A minibinder against an HxlR-type helix-turn-helix protein

We start from a helical minibinder of 83 residues, which lays its third helix across the target, an HTH hxlR-type domain-containing protein from Bacillota.

The target is: MKRRELSTIPCPIEYTIELLSGKWKMHVIWQVAKQGVIRFNELRRQLNGISNVMLAQTLQELEEAGVINRKQYNEVPPRVEYSLTDLGKGLLPVFHALEIWGKQCGWTYPERFPQSE

The starting design is: MTREELRAEVREIRDSVDPSYAPAEQIRRMNELVEAAIERADDPAELRLFKIARNLVAGAADGNPEDLERFKEVIKSALRELA

The two are predicted to dock like this:
Amino acid sequence: MKRRELSTIPCPIEYTIELLSGKWKMHVIWQVAKQGVIRFNELRRQLNGISNVMLAQTLQELEEAGVINRKQYNEVPPRVEYSLTDLGKGLLPVFHALEIWGKQCGWTYPERFPQSE
Amino acid sequence: MTREELRAEVREIRDSVDPSYAPAEQIRRMNELVEAAIERADDPAELRLFKIARNLVAGAADGNPEDLERFKEVIKSALRELA
């Protein structure tokens, strides 16, 4: 199924689902949020199992969507840093709600998600 | 620069890059050429491929030569779109 152009999606929740779709989009956003500012190779190391091409593609998609900022410093070799835009930071409450929901799943997997105070 | 000149320069860089060894100046030159390709790109698919390649150059600049191997694959796809 082809990815829809985001600008044509009239429903806010459908827009958000399409924007965040794919295996790695939300993982990349969350990791960048946790680090604040991060370079490509450290980001790849934090995302165990992601290929170089998949990370490069995911970063391009998130930059195109306005979620991630890419800043290049003209050193030799060039230094590039990734961070969240203001739009991307607006997703942080969503990640917090997902975390709360995930902790509630602890009754199914108590040793993985301990129910501590 | 014309589209064919750009294609020739991108192909030259792809063919001359040693993925096991890329001195800092060569990485800087690769970044300059991919930025030029982005400025010249008219087709959205082509533009996305060059921007993916640009992120792989950023990985190589961060000390991971594996990203140059993937750069070659992405550039090969982008050159097919230029044809």
């Amino acid at each position: 199924m082809k990815r829809r152009e985001l600008s044509t999606i009239p429903c806010p929740i459908e827009y958000t689902i399409e924007l965040l779709s794919g295996k790695w989009k939300m993982h990349v956003i969350w990791q960048v949020a946790k680090q604040g500012v991060i370079r490509f190779n450290e980001l790849r190391r934090q995302l165990n199992g992601i290929s170089n091409v998949m990370l490069a593609q995911t970063l391009q998609e998130l930059e195109e969507a306005g979620v991630i900022n890419r800043k290049q410093y003209n050193e030799v070799p060039p230094r590039v840093e990734y961070s969240l835009t203001d739009l991307g930071k607006g997703l942080l409450p969503v990640f917090h709600a997902l975390e709360i929901w995930g902790k509630q799943c602890g009754w199914t997997y108590p040793e993985r998600f301990p129910q501590s105070e | 620069m014309t589209r064919e000149e750009l294609r020739a320069e991108v192909r030259e860089i792809r063919d001359s890059v040693d993925p096991s060894y890329a001195p800092a100046e060569q990485i800087r030159r690769m970044n300059e050429l991919v930025e030029a390709a982005i400025e010249r790109a008219d087709d959205p698919a082509e533009l996305r491929l060059f921007k993916i390649a640009r992120n792989l150059v950023a990985g190589a600049a961060d000390g991971n030569p594996e990203d140059l191997e993937r750069f070659k694959e992405v550039i090969k796809s982008a050159l097919r779109e230029l044809a």

Along that helix, the binder's Arg48, Arg54 and Asp62 form salt bridges with the target's Glu64, Glu63 and Arg39, respectively. In the middle, binder Ile52 and Asn55 sit against target Ala56. The second helix leans on a target loop at Val76, Pro77 and Pro78.

Every structure here, and every verdict on binding, is computed rather than measured. Each mutant is made from the best binder so far, which I call the template.

Versus the template, Ala24Met/Ile52Tyr/Ala61Tyr is predicted to bind far worse. The two alanines rest on the target's proline loop, and Ile52 fits against target Ala56, Gln57 and Gln60. Larger side chains may crowd these places, though the mutant cannot be positioned reliably enough to check.

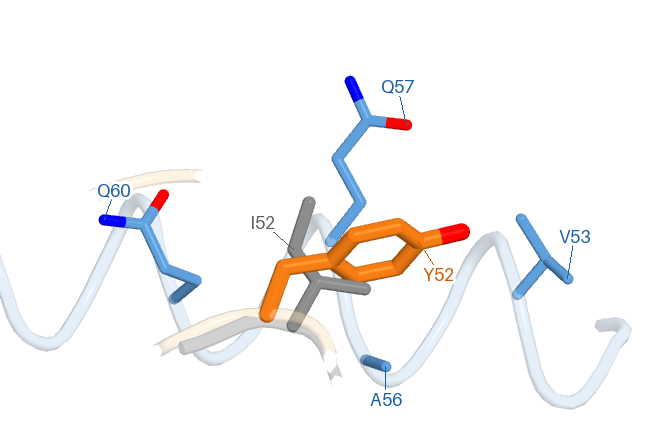
Ile52Tyr near target Ala56, Gln57 and Gln60, with the old side chain gray, the new one orange and the target's residues blue. The close-ups each come from a single predicted structure, whose polar contacts are dashed; the description keeps to bonds found in a majority of the models.

The Gly59Ile/Asp62Tyr mutant is computed to be a much worse binder than the template. Both original residues hydrogen-bond to target Asn41, and Asp62 pairs with target Arg39. Tyrosine removes that charge, and isoleucine probably obstructs the close approach that glycine allows.

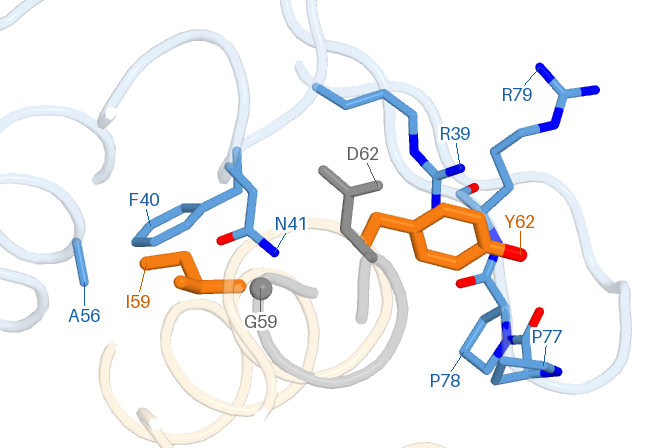
Gly59Ile/Asp62Tyr on the template's pose, with target Arg39 and Asn41.

For this binder, Ile27Tyr/Asp67Trp is expected to hinder binding severely. Ile27 touches target Pro77, and tyrosine reaches Pro78 as well, but binder Ala61 loses its own hold on Pro77. Asp67 only grazes the target, and tryptophan finds no lasting partner, so the added bulk seems to buy little.

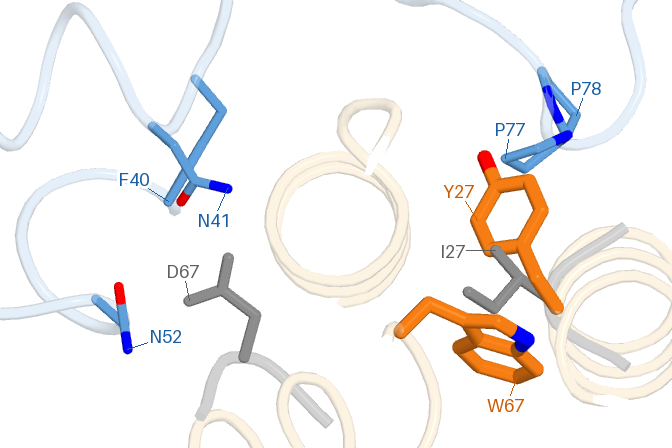
Ile27Tyr/Asp67Trp with target Asn41, Asn52, Pro77 and Pro78.

Against the template, Asn31Ala/Asn55Asp binds far worse in the prediction. Asn31 hydrogen-bonds to target Gln72, and Asn55 to target Arg70, Tyr82 and the Ala56 backbone. Alanine has no polar side chain and aspartate lacks the amide's hydrogen-bond donor, so either could be responsible.

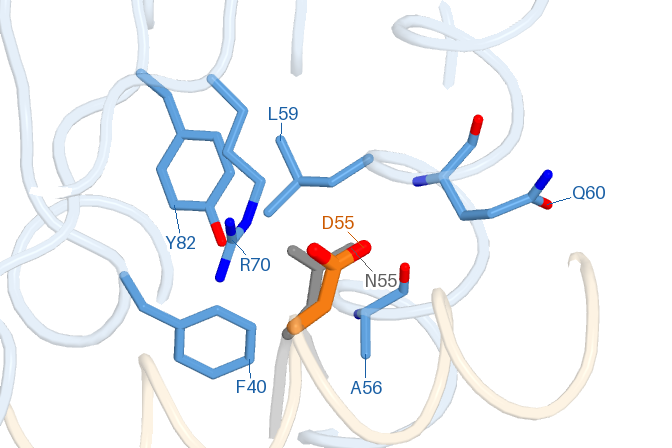
Asn55Asp on the template's pose, with target Ala56, Arg70 and Tyr82.

The Lys51Met mutant is modelled as a much poorer binder than the template. Lys51 lies against target Gln60, and with methionine no dependable complex emerges. That one contact hardly explains the drop, though losing a positive charge near target Glu63 and Glu64 might.

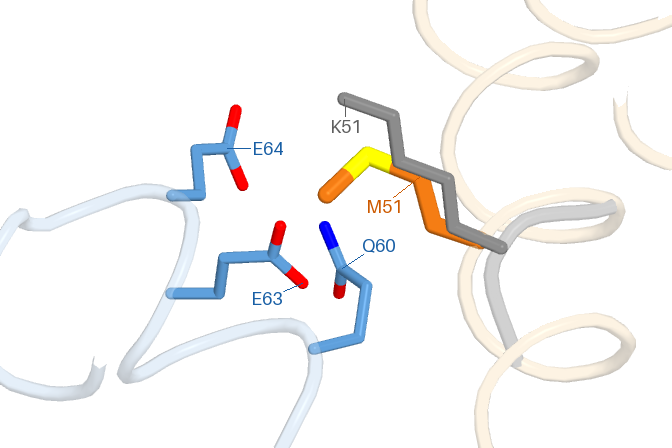
Lys51Met on the template's pose, with target Gln60, Glu63 and Glu64.

Pro44Arg/Lys51Met is predicted to help binding, and this mutant becomes the template. Pro44 has no regular partner, whereas arginine forms a salt bridge with target Glu64. Met51 lies along target Gln60 and Glu63, and binder Ala78 picks up target Val53. Since Lys51Met alone fares badly, the arginine makes the difference, perhaps by restoring positive charge beside the acidic patch.

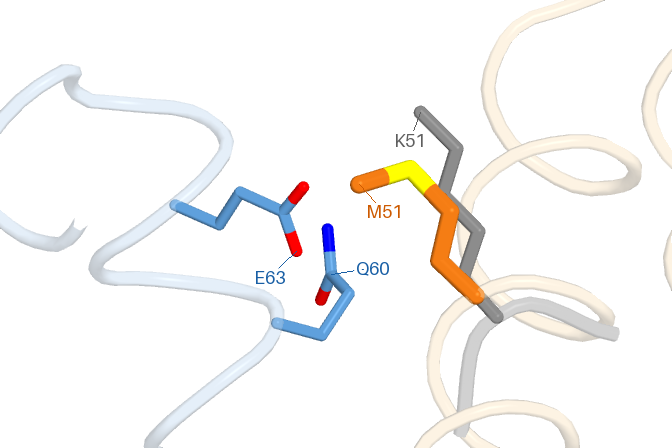
Lys51Met with target Gln60 and Glu63.

Versus this new template, Ile52His/Leu56Tyr is computed to bind far worse. The two aliphatic residues together cover the target helix from Asn52 to Gln60. A polar ring and a larger aromatic one presumably match that surface poorly.

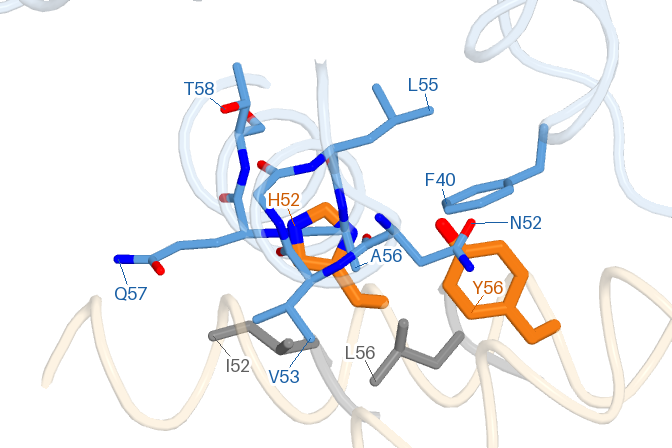
Ile52His/Leu56Tyr on the template's pose, with target Asn52, Ala56 and Gln57.

The Leu56Ser/Asp62Glu/Glu81Arg mutant is expected to be a much weaker binder. Serine offers less surface to target Asn52 and Ala56, while glutamate keeps the charge but may be too long for the site at target Arg39 and Asn41. Glu81 only brushes target Val53. With no trustworthy placement, we cannot separate the three.

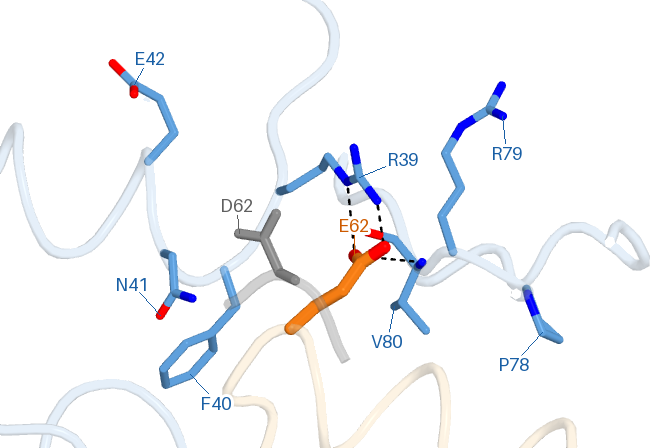
Asp62Glu with target Arg39 and Asn41.

Arg48Met/Arg54Trp strongly hinders predicted binding. In the template, Arg48 pairs with target Glu5 and Glu64, and Arg54 with Glu63. Neither replacement can make a salt bridge, which again suggests that this patch favors positive partners.

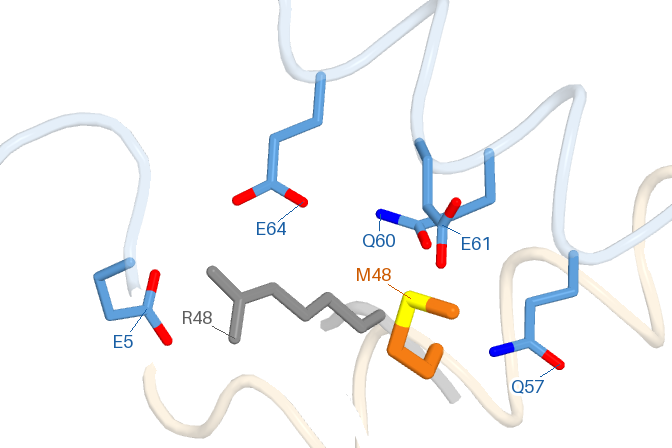
Arg48Met on the template's pose, with target Glu5, Gln60 and Glu64.

Compared with the template, Arg48Leu/Met51Thr/Gly59His is modelled to bind far worse. Leucine cannot keep Arg48's salt bridges, threonine has less reach toward target Gln60 and Glu63, and histidine adds a ring where the backbone meets target Asn41. Any of these could contribute.

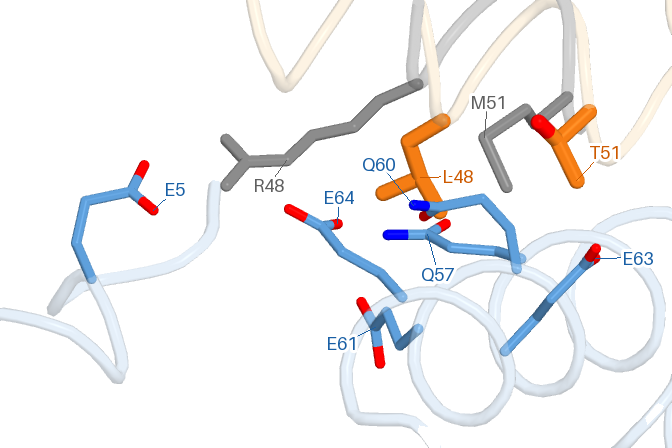
Arg48Leu/Met51Thr on the template's pose, with target Gln60, Glu63 and Glu64.

The Leu56Arg/Ala78Ile mutant is a much worse binder by prediction. Leu56 rests on target Asn52 and Ala56, and Ala78 on target Val53. These uncharged contacts may have no room for a long cation or a branched side chain.

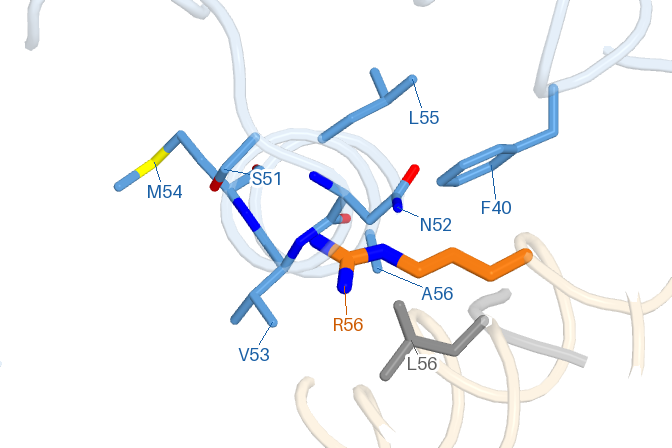
Leu56Arg on the template's pose, with target Asn52 and Ala56.

Glu69Arg is computed to help binding, and we carry it forward. Neither residue at this fourth-helix position keeps contact with the target. Elsewhere, binder Glu66 and Asp67 gain hydrogen bonds to target Asn52, and the Asp62 backbone gains one to target Asn41, while binder Ala61 leaves target Pro78 and binder Ala78 leaves target Val53. The benefit looks indirect, perhaps through overall charge or a small shift of the helix.

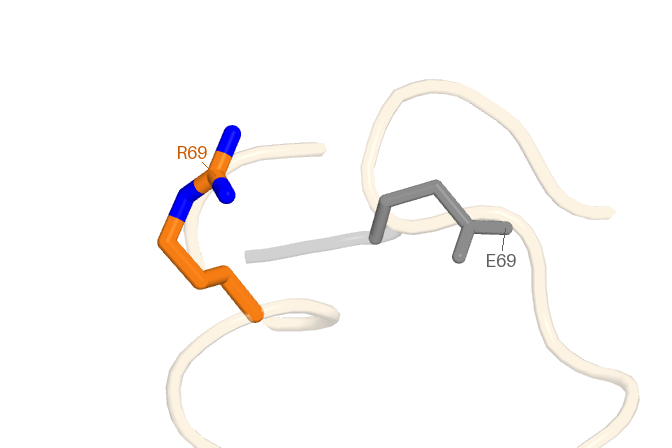
Glu69Arg, with the old binder laid onto the new pose and no target residue near enough to draw.

Versus the template, Glu35His/Ile52Gln/Arg54Leu is expected to bind far worse. Glu35 is peripheral, so the likelier causes are a polar residue against target Ala56 and the loss of Arg54's salt bridge to target Glu63.

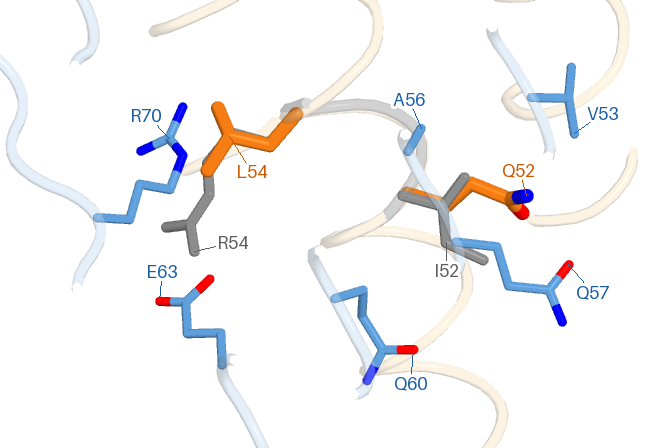
Ile52Gln/Arg54Leu on the template's pose, with target Ala56, Gln60, Glu63 and Arg70.

The Arg28Ala/Leu47Arg/Asp67Leu mutant is predicted to be a better binder than the template, and replaces it. Position 47, previously unengaged, now pairs with target Glu64. Position 67 trades a hydrogen bond to target Asn52 for packing against that residue and Phe40, a natural partner for leucine. Ala28 largely lets go of target Val76, and binder Asp62 and Glu66 each lose a hydrogen bond. No single substitution can take the credit.

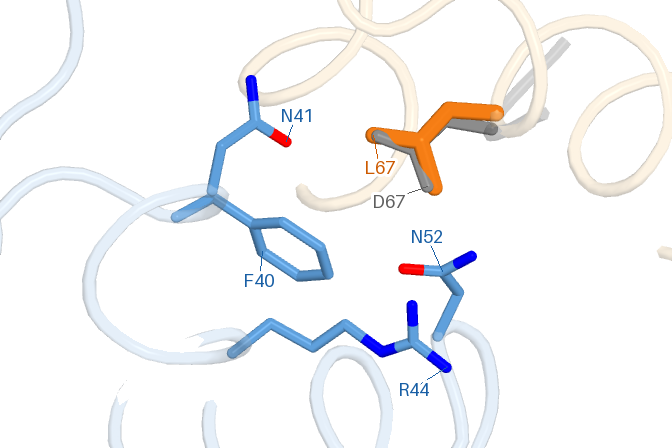
Asp67Leu with target Phe40 and Asn52.

Leu67Ala is binding-neutral in the model, so the template keeps leucine. Alanine gives up target Phe40 and only skims Asn52. Binder Arg47 loses its salt bridge and Arg54 a backbone hydrogen bond, while binder Asn64 gains a hydrogen bond to target Asn52. The leucine's packing therefore appears dispensable, or at least replaceable.

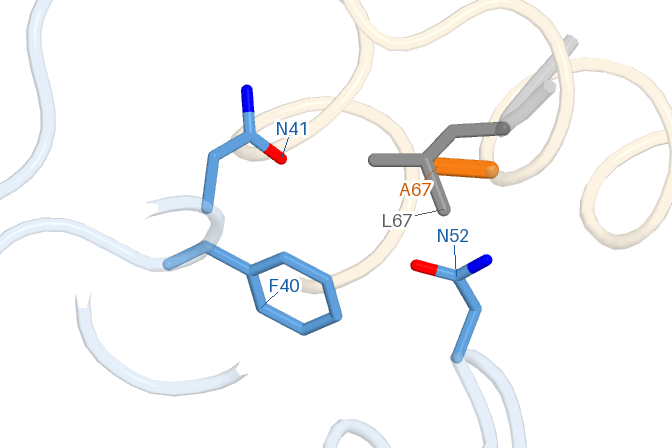
Leu67Ala with target Phe40, Asn41 and Asn52.

Against the template, Arg47Leu/Met51Lys/Asn55His is computed to bind far worse. Two substitutions restore starting residues, removing a charge beside target Glu64 and returning one beside Gln60. Histidine is the newcomer, and may not reproduce Asn55's hydrogen bonds to target Ala56, Arg70 and Tyr82, although its effect is not isolated.

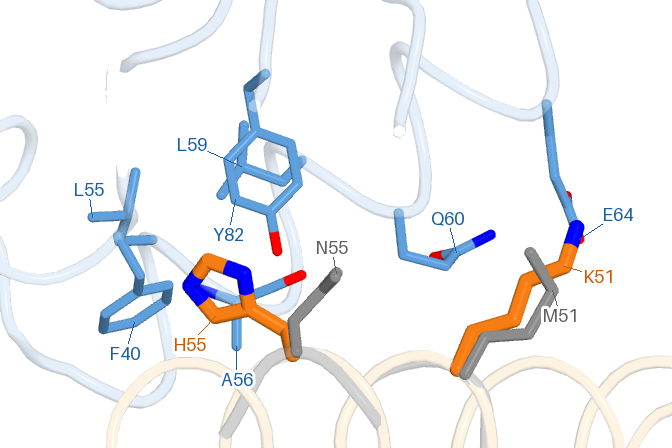
Met51Lys/Asn55His on the template's pose, with target Phe40, Ala56, Gln60 and Tyr82.

The best design overall carries Arg28Ala/Pro44Arg/Leu47Arg/Lys51Met/Asp67Leu/Glu69Arg. It is predicted to bind far better than the start, with a confidently modelled interface.

Its sequence is: MTREELRAEVREIRDSVDPSYAPAEQIARMNELVEAAIERADDRAERRLFMIARNLVAGAADGNPELLRRFKEVIKSALRELA

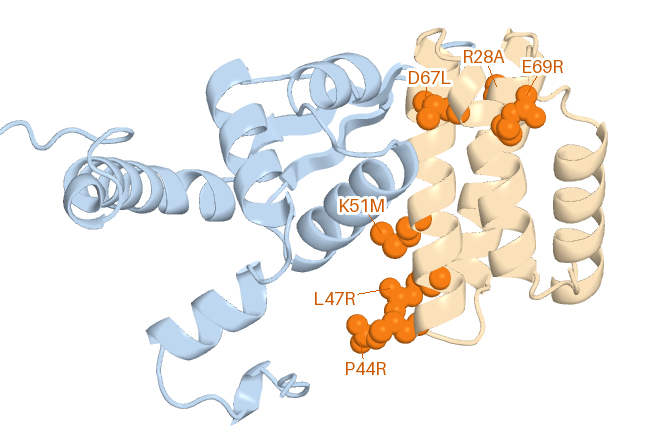
The final complex, with the target pale blue, the binder pale orange and the side chains changed from the start as orange spheres.

So what does this target want? The predictions favor a third helix with aliphatic Ile52 and Leu56 over target Ala56, an amide at Asn55, glycine at 59 beside target Asn41, and Asp62 facing target Arg39. They also favor positive charge toward target Glu63 and Glu64, from binder Arg54 and arginines around positions 44 to 48, although the individual pairings shift. Every improvement includes a new arginine, even one that lies away from the interface.

Binder position 67 accepts leucine or alanine about equally. The predictions discourage stripping positive charge from the third helix, disturbing its central residues, or adding bulk at binder positions 24, 27 and 61 against the proline loop. Most of those warnings come from combined substitutions, so they hold more firmly for each region than for any one residue.